Scientist: The target is a GGDEF domain-containing protein from Vibrio fluvialis: MRISLALIDVDNFKEINDTHGHVVGDDVLERISDIILSTLRSNDKAYRYGGEEILVSLAHCSLTDATTAMERVRANIGEHVFESEDAQLSVTVSIGIAAIEKNDISYRDVIDRADQLLYKAKQSGKNVVLY

The starting nanobody, numbered sequentially, is: QVQLQESGGGLVQPGGSLRLSCIASGRTSNLITMGWFRQVPGKERTFVSGITTFGDKAYYVNSVKGRFTISRDRAKNTVYLQMNSLKPEDTAVYYCAARAILEDDDYWGQGTQVTVSS

Here is the predicted structure of the unmutated complex.
Amino acid sequence: MRISLALIDVDNFKEINDTHGHVVGDDVLERISDIILSTLRSNDKAYRYGGEEILVSLAHCSLTDATTAMERVRANIGEHVFESEDAQLSVTVSIGIAAIEKNDISYRDVIDRADQLLYKAKQSGKNVVLY
Amino acid sequence: QVQLQESGGGLVQPGGSLRLSCIASGRTSNLITMGWFRQVPGKERTFVSGITTFGDKAYYVNSVKGRFTISRDRAKNTVYLQMNSLKPEDTAVYYCAARAILEDDDYWGQGTQVTVSS
């Protein structure tokens, strides 16, 4: 059974909170979660993972198909205008993707690879999907 | 196939401290988060704090930030919630919760009562 995992992190989330307050930051996270869920298939799952990270499981999904889906997620979030009271803002996410491999002992191995790629995405300019 | 057992609840005065523990047993290798919820009678359970099983990334509801600290002992499969500067509004049954990847339902402990009263 082919499974891919993606870690999604909101770019510059501290700056959003510092500039607009935590209520706006919480609204942004909620809206991002909605966009992710609306883009995913019924068998895919999304999990809050850390303060501004979301873990996505993509069942029966090759790395290529997972990358296509996550690129759609990234684009949809980036194109959305986030509104809260007197603020309109654009938000991007960075995404790291990994597929399960033969030698993986547990899903922690897959998450670790996705996290390393996520870190690389954020260091390489943010607003990208790395796999 | 995961069982959670809480301990450490009790009665304390306002401003006091308690430390809750939650031991996970069974098939714990697929757990991706563990954490705490609390419930006041007649209301739904509400999130308090969580920690990831990879990277030990902690997160909190705003009302407990700076007062509560979640931590994990990987060797003992145990999650702790250090609760400082307790207030009467923290009175609730505290439930340990765990989420496993690719499963629909979360795992829950039986709950431990925390009462903050003078």

All structures and binding outcomes here are computed, not measured.

In the first trial, what does Y59Q do to binding? Binder Tyr59, in CDR2, rests against target Gly50.

Colleague: It is predicted to weaken binding, and the variant has no reliable pose. Glycine leaves backbone exposed, which may suit a flat ring better than a flexible amide. Tyr59 stays.

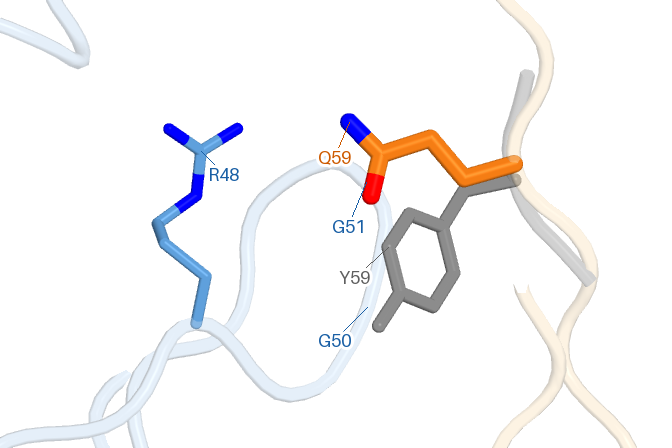
Y59Q, with the old side chain gray, the new one orange, and target Arg48, Gly50 and Gly51 blue. Here and below, any dashes link polar atoms that lie close in one sampled model; a bond that most other predictions lack is treated as absent in the text.

Scientist: Is A100P an upgrade? Ala100, in CDR3, only grazes target Tyr47.

Colleague: No, more of a predicted sidegrade. Proline also just grazes Tyr47, and the loop apparently tolerates its rigidity. The parent sequence keeps alanine.

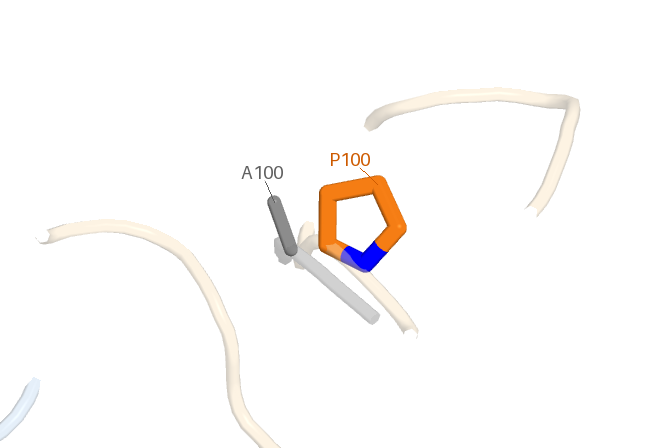
A100P on the binder in close-up.

Scientist: Thr52 in CDR2 lies against target Tyr49. Does T52K make this binder stickier?

Colleague: Yes, it is modelled as stickier. Lysine keeps the Tyr49 contact and forms a salt bridge with target Glu53. That seems to outweigh several costs: binder Lys57 loses its bridges to target Glu53 and Asp115, binder Phe54 loses its backbone hydrogen bond to Tyr49, and binder Arg74 nears the target's like-charged Arg108. T52K enters the parent sequence.

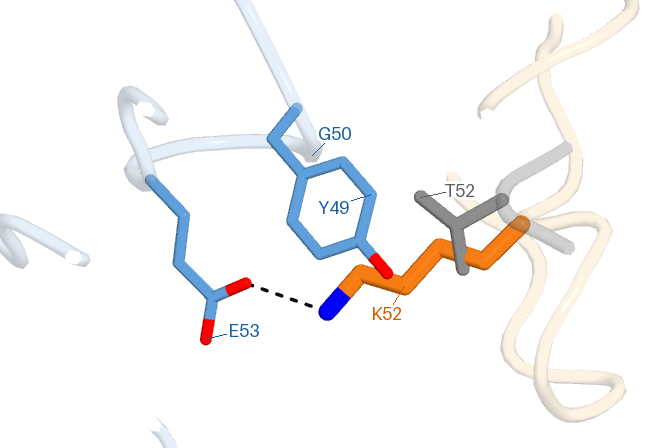
T52K with target Tyr49, Gly50 and Glu53.

Scientist: Arg99 in CDR3 contacts target Tyr47 and hydrogen-bonds to the backbone of target Arg48. Can I order R99Q without worrying about losing binding?

Colleague: Yes, binding is expected to improve. Glutamine preserves both contacts, and binder Lys52 gains a hydrogen bond to target Tyr49's backbone. Shedding a positive charge near Arg48 may also help. R99Q is carried forward.

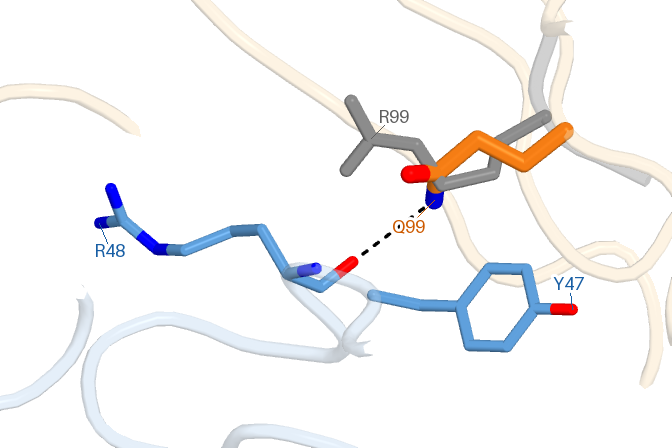
R99Q with target Tyr47 and Arg48.

Scientist: What happens to binding in the T33A/A100S/D104T variant? Thr33 in CDR1 meets target Tyr49, while in CDR3 Ala100 brushes target Tyr47 and Asp104 forms a salt bridge with target Lys45.

Colleague: Predicted binding goes down sharply, with no dependable pose. Losing Thr33's packing or Asp104's charge could matter, but the three replacements can't be separated. None is kept.

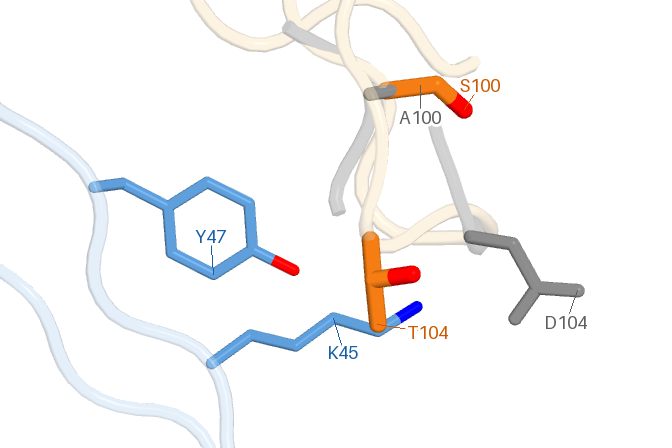
D104T and A100S, overlaid on the parent sequence's pose, with target Lys45 and Tyr47.

Scientist: Ile101 in CDR3 nestles against target Tyr47 and Tyr107. If we make I101R, do we lose affinity?

Colleague: Yes, computed affinity falls steeply, and the binder can't be placed with confidence. A long, charged side chain probably fits this hydrophobic patch poorly. Ile101 stays.

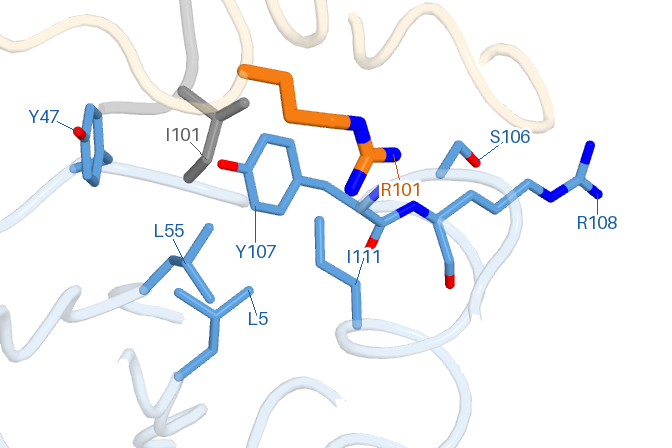
I101R, overlaid on the parent sequence's pose, with target residues including Leu5, Tyr47, Leu55 and Tyr107.

Scientist: Binder Tyr59 now covers target Tyr49, Gly50 and Gly51 and hydrogen-bonds to target Arg48's backbone. What does Y59E do to binding?

Colleague: It greatly weakens predicted binding. Glutamate merely skims the glycines, and binder Asn62 and Leu102 lose their packing against target His22 and Ile3, respectively. New contacts by binder Ile32, Phe54 and Ile101 don't compensate. The missing ring again looks responsible, so tyrosine remains.

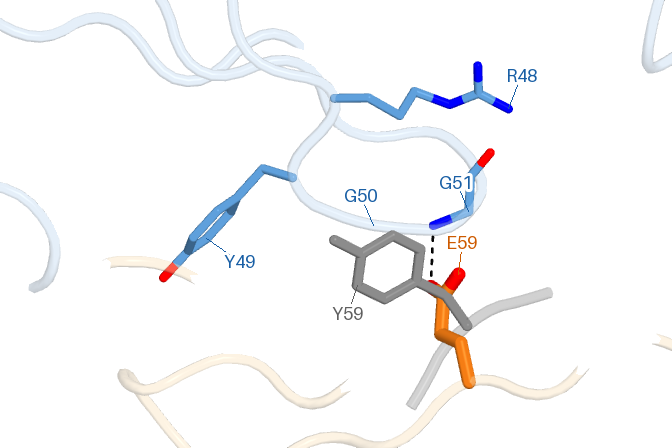
Y59E with target Arg48, Tyr49, Gly50 and Gly51.

Scientist: Is T33I/Y59R/A100N an upgrade? Binder Thr33 touches target Tyr49, Tyr59 covers that same glycine loop, and Ala100 skims target Tyr47.

Colleague: No, a large predicted downgrade, without a trustworthy pose. That fits the earlier losses of the ring at position 59, though either other replacement could contribute. The parent sequence stands.

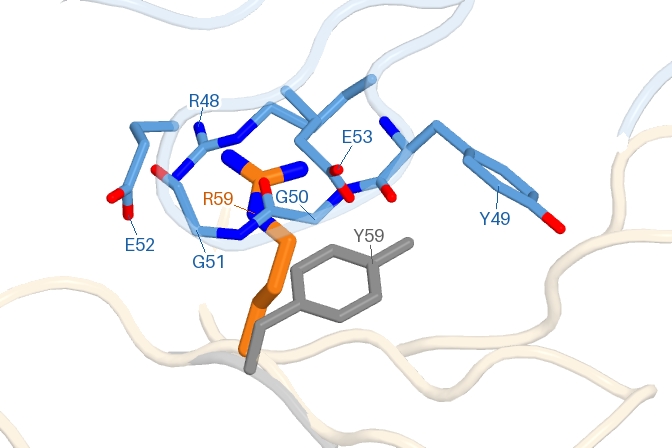
Y59R, overlaid on the parent sequence's pose, with target residues Arg48 through Glu53.

Scientist: Ile32 in CDR1 leans on target Tyr47. Does I32V make the binder stickier?

Colleague: No, far less sticky in the prediction, and no convincing pose emerges. Valine is just one carbon smaller, so isoleucine's reach may matter, though the contacts don't explain so large a drop. Ile32 stays.

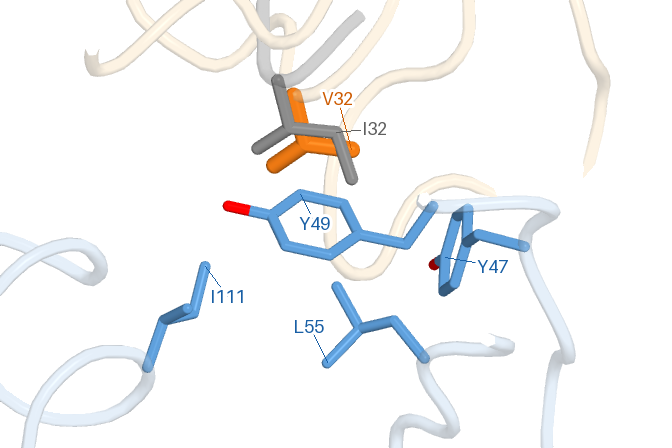
I32V with target Tyr47, Tyr49, Leu55 and Ile111.

Scientist: Glu103 in CDR3 has only glancing contact with target Lys45 and Tyr47. Can I order E103M without risking binding?

Colleague: Yes, binding is expected to hold steady. Methionine is equally peripheral. Binder Asp104 loses its bridge to Lys45 while binder Ile101 picks up target Leu5, perhaps an even trade. The parent sequence keeps glutamate.

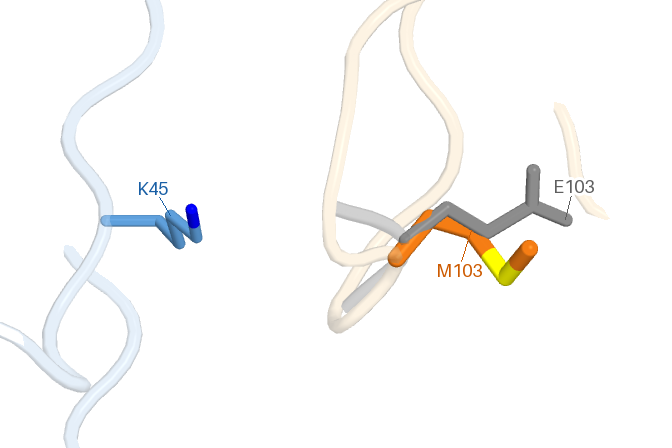
E103M with target Lys45.

Scientist: What happens to binding in the Y59W variant? Binder Tyr59 still spans target Tyr49 to Gly51 and bonds to target Arg48's backbone.

Colleague: Predicted binding goes up a great deal. Tryptophan covers the same loop without the hydrogen bond. Given how glutamine and glutamate fare, a broad aromatic face is probably what counts here. Y59W joins the parent sequence.

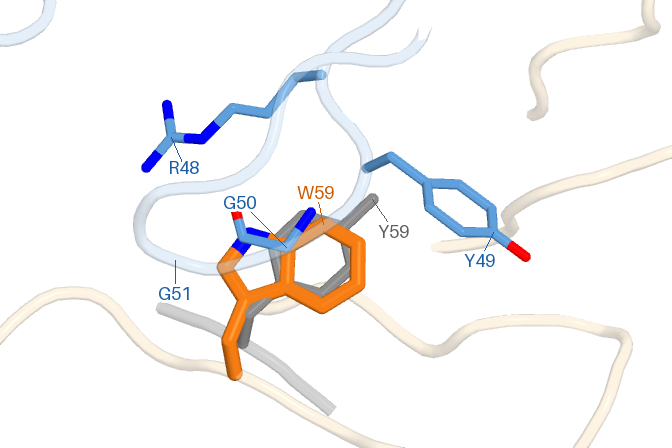
Y59W with target Arg48, Tyr49, Gly50 and Gly51.

Scientist: Leu102 in CDR3 touches target Ile3 and Tyr107, and its backbone hydrogen-bonds to target Tyr47. If we make L102K, do we lose affinity?

Colleague: Yes, modelled affinity falls. Lysine retains all those contacts, so they don't explain it. Placing a charge among hydrophobic neighbours may be the cost. Leu102 stays.

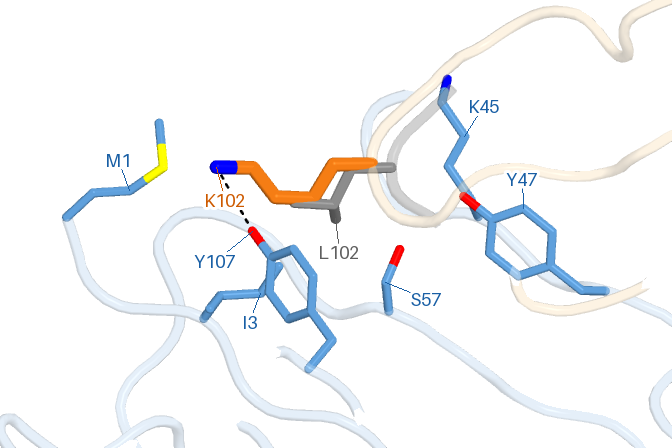
L102K with target residues including Ile3, Lys45, Tyr47 and Tyr107.

Scientist: What does T53V/D104G/D106Y do to binding? Binder Asp104 sits against target Lys45 in a salt bridge, while Thr53 in CDR2 and Asp106 in CDR3 have no consistent target contact.

Colleague: It strengthens predicted binding. Val53 still lacks a steady partner, Gly104 grazes target Lys45 and Tyr47, and Tyr106 brushes target Arg48. Binder Trp59 gains packing against Arg48 and Ile101 against target Leu5, while Leu102 loses target Tyr107. CDR3 may settle differently, but no single replacement can take the credit. All three are carried forward.

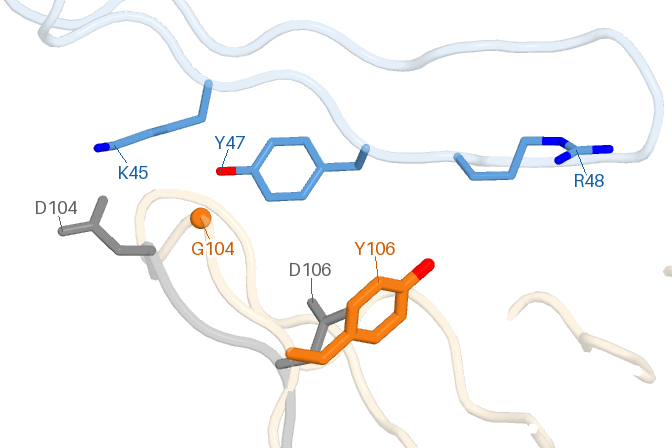
D104G and D106Y with target Lys45, Tyr47 and Arg48.

Scientist: Is N30Y/K52I/G104L an upgrade? Asn30 in CDR1 contacts target Tyr107, binder Lys52 meets target Tyr49 and pairs with Glu53, and binder Gly104 skims target Lys45 and Tyr47.

Colleague: No, a severe computed downgrade, with the pose left uncertain. Isoleucine cannot form the Glu53 salt bridge, though added bulk at 30 or 104 could equally be responsible. None is kept.

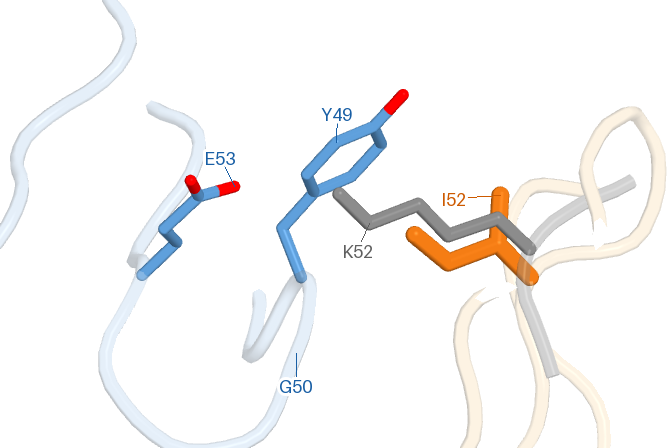
K52I with target Tyr49, Gly50 and Glu53.

Scientist: Binder Thr33 rests on target Tyr49. Does T33N make the binder stickier?

Colleague: No, it is predicted to be less sticky. Asparagine trades that packing for a hydrogen bond to target Arg48's backbone. Binder Gln99 loses its own bond there, and binder Ile32 loses its contact with Tyr49. The new bond seems only to displace an existing one, at the expense of packing. Thr33 stays.

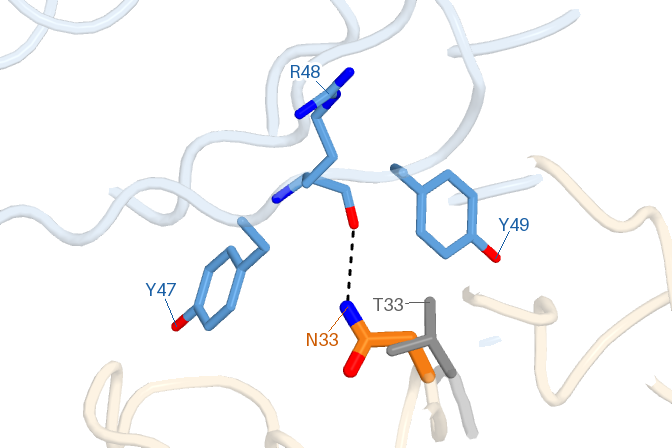
T33N with target Tyr47, Arg48 and Tyr49.

Scientist: Phe54 in CDR2 lies against target Arg108 and Ile111. Can I order F54Y without worrying about losing binding?

Colleague: Yes, predicted binding holds steady. Tyrosine makes the same contacts, suggesting that the ring does the work and the hydroxyl adds little. The parent sequence keeps phenylalanine.

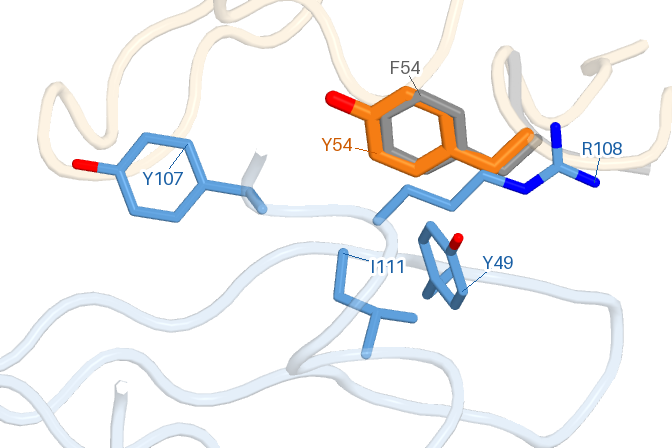
F54Y with target Tyr49, Tyr107, Arg108 and Ile111.

Scientist: Which design comes out best overall?

Colleague: The one carrying T52K/T53V/Y59W/R99Q/D104G/D106Y. It is predicted to bind far better than the start, with a confidently modelled interface: QVQLQESGGGLVQPGGSLRLSCIASGRTSNLITMGWFRQVPGKERTFVSGIKVFGDKAWYVNSVKGRFTISRDRAKNTVYLQMNSLKPEDTAVYYCAAQAILEGDYYWGQGTQVTVSS

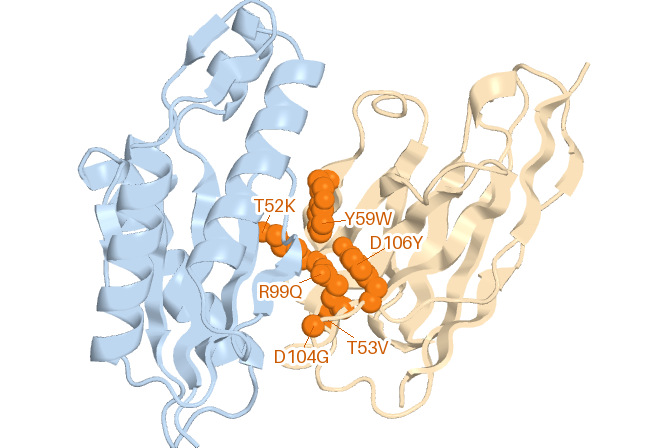
The final complex, with the target pale blue, the binder pale orange and the side chains that differ from the start as orange spheres.

Scientist: So what does this target want from a binder?

Colleague: The predictions favor close packing along target Tyr47 to Gly51. On the binder, that means a large aromatic at 59, with tryptophan the best tried, lysine at 52 to reach target Glu53, and neutral glutamine at 99 to bond with target Arg48's backbone.

They also favor keeping the binder's hydrophobic Ile32, Ile101 and Leu102 around target Tyr47, and its Thr33 against target Tyr49. Either phenylalanine or tyrosine serves at 54. Binder positions 100 and 103 tolerate the single replacements tried, and the salt bridge from 104 appears dispensable.

The changes they disfavor are removing the ring at 59, putting a positive charge at 101 or 102, shortening Ile32, and trading Thr33's packing for a hydrogen bond.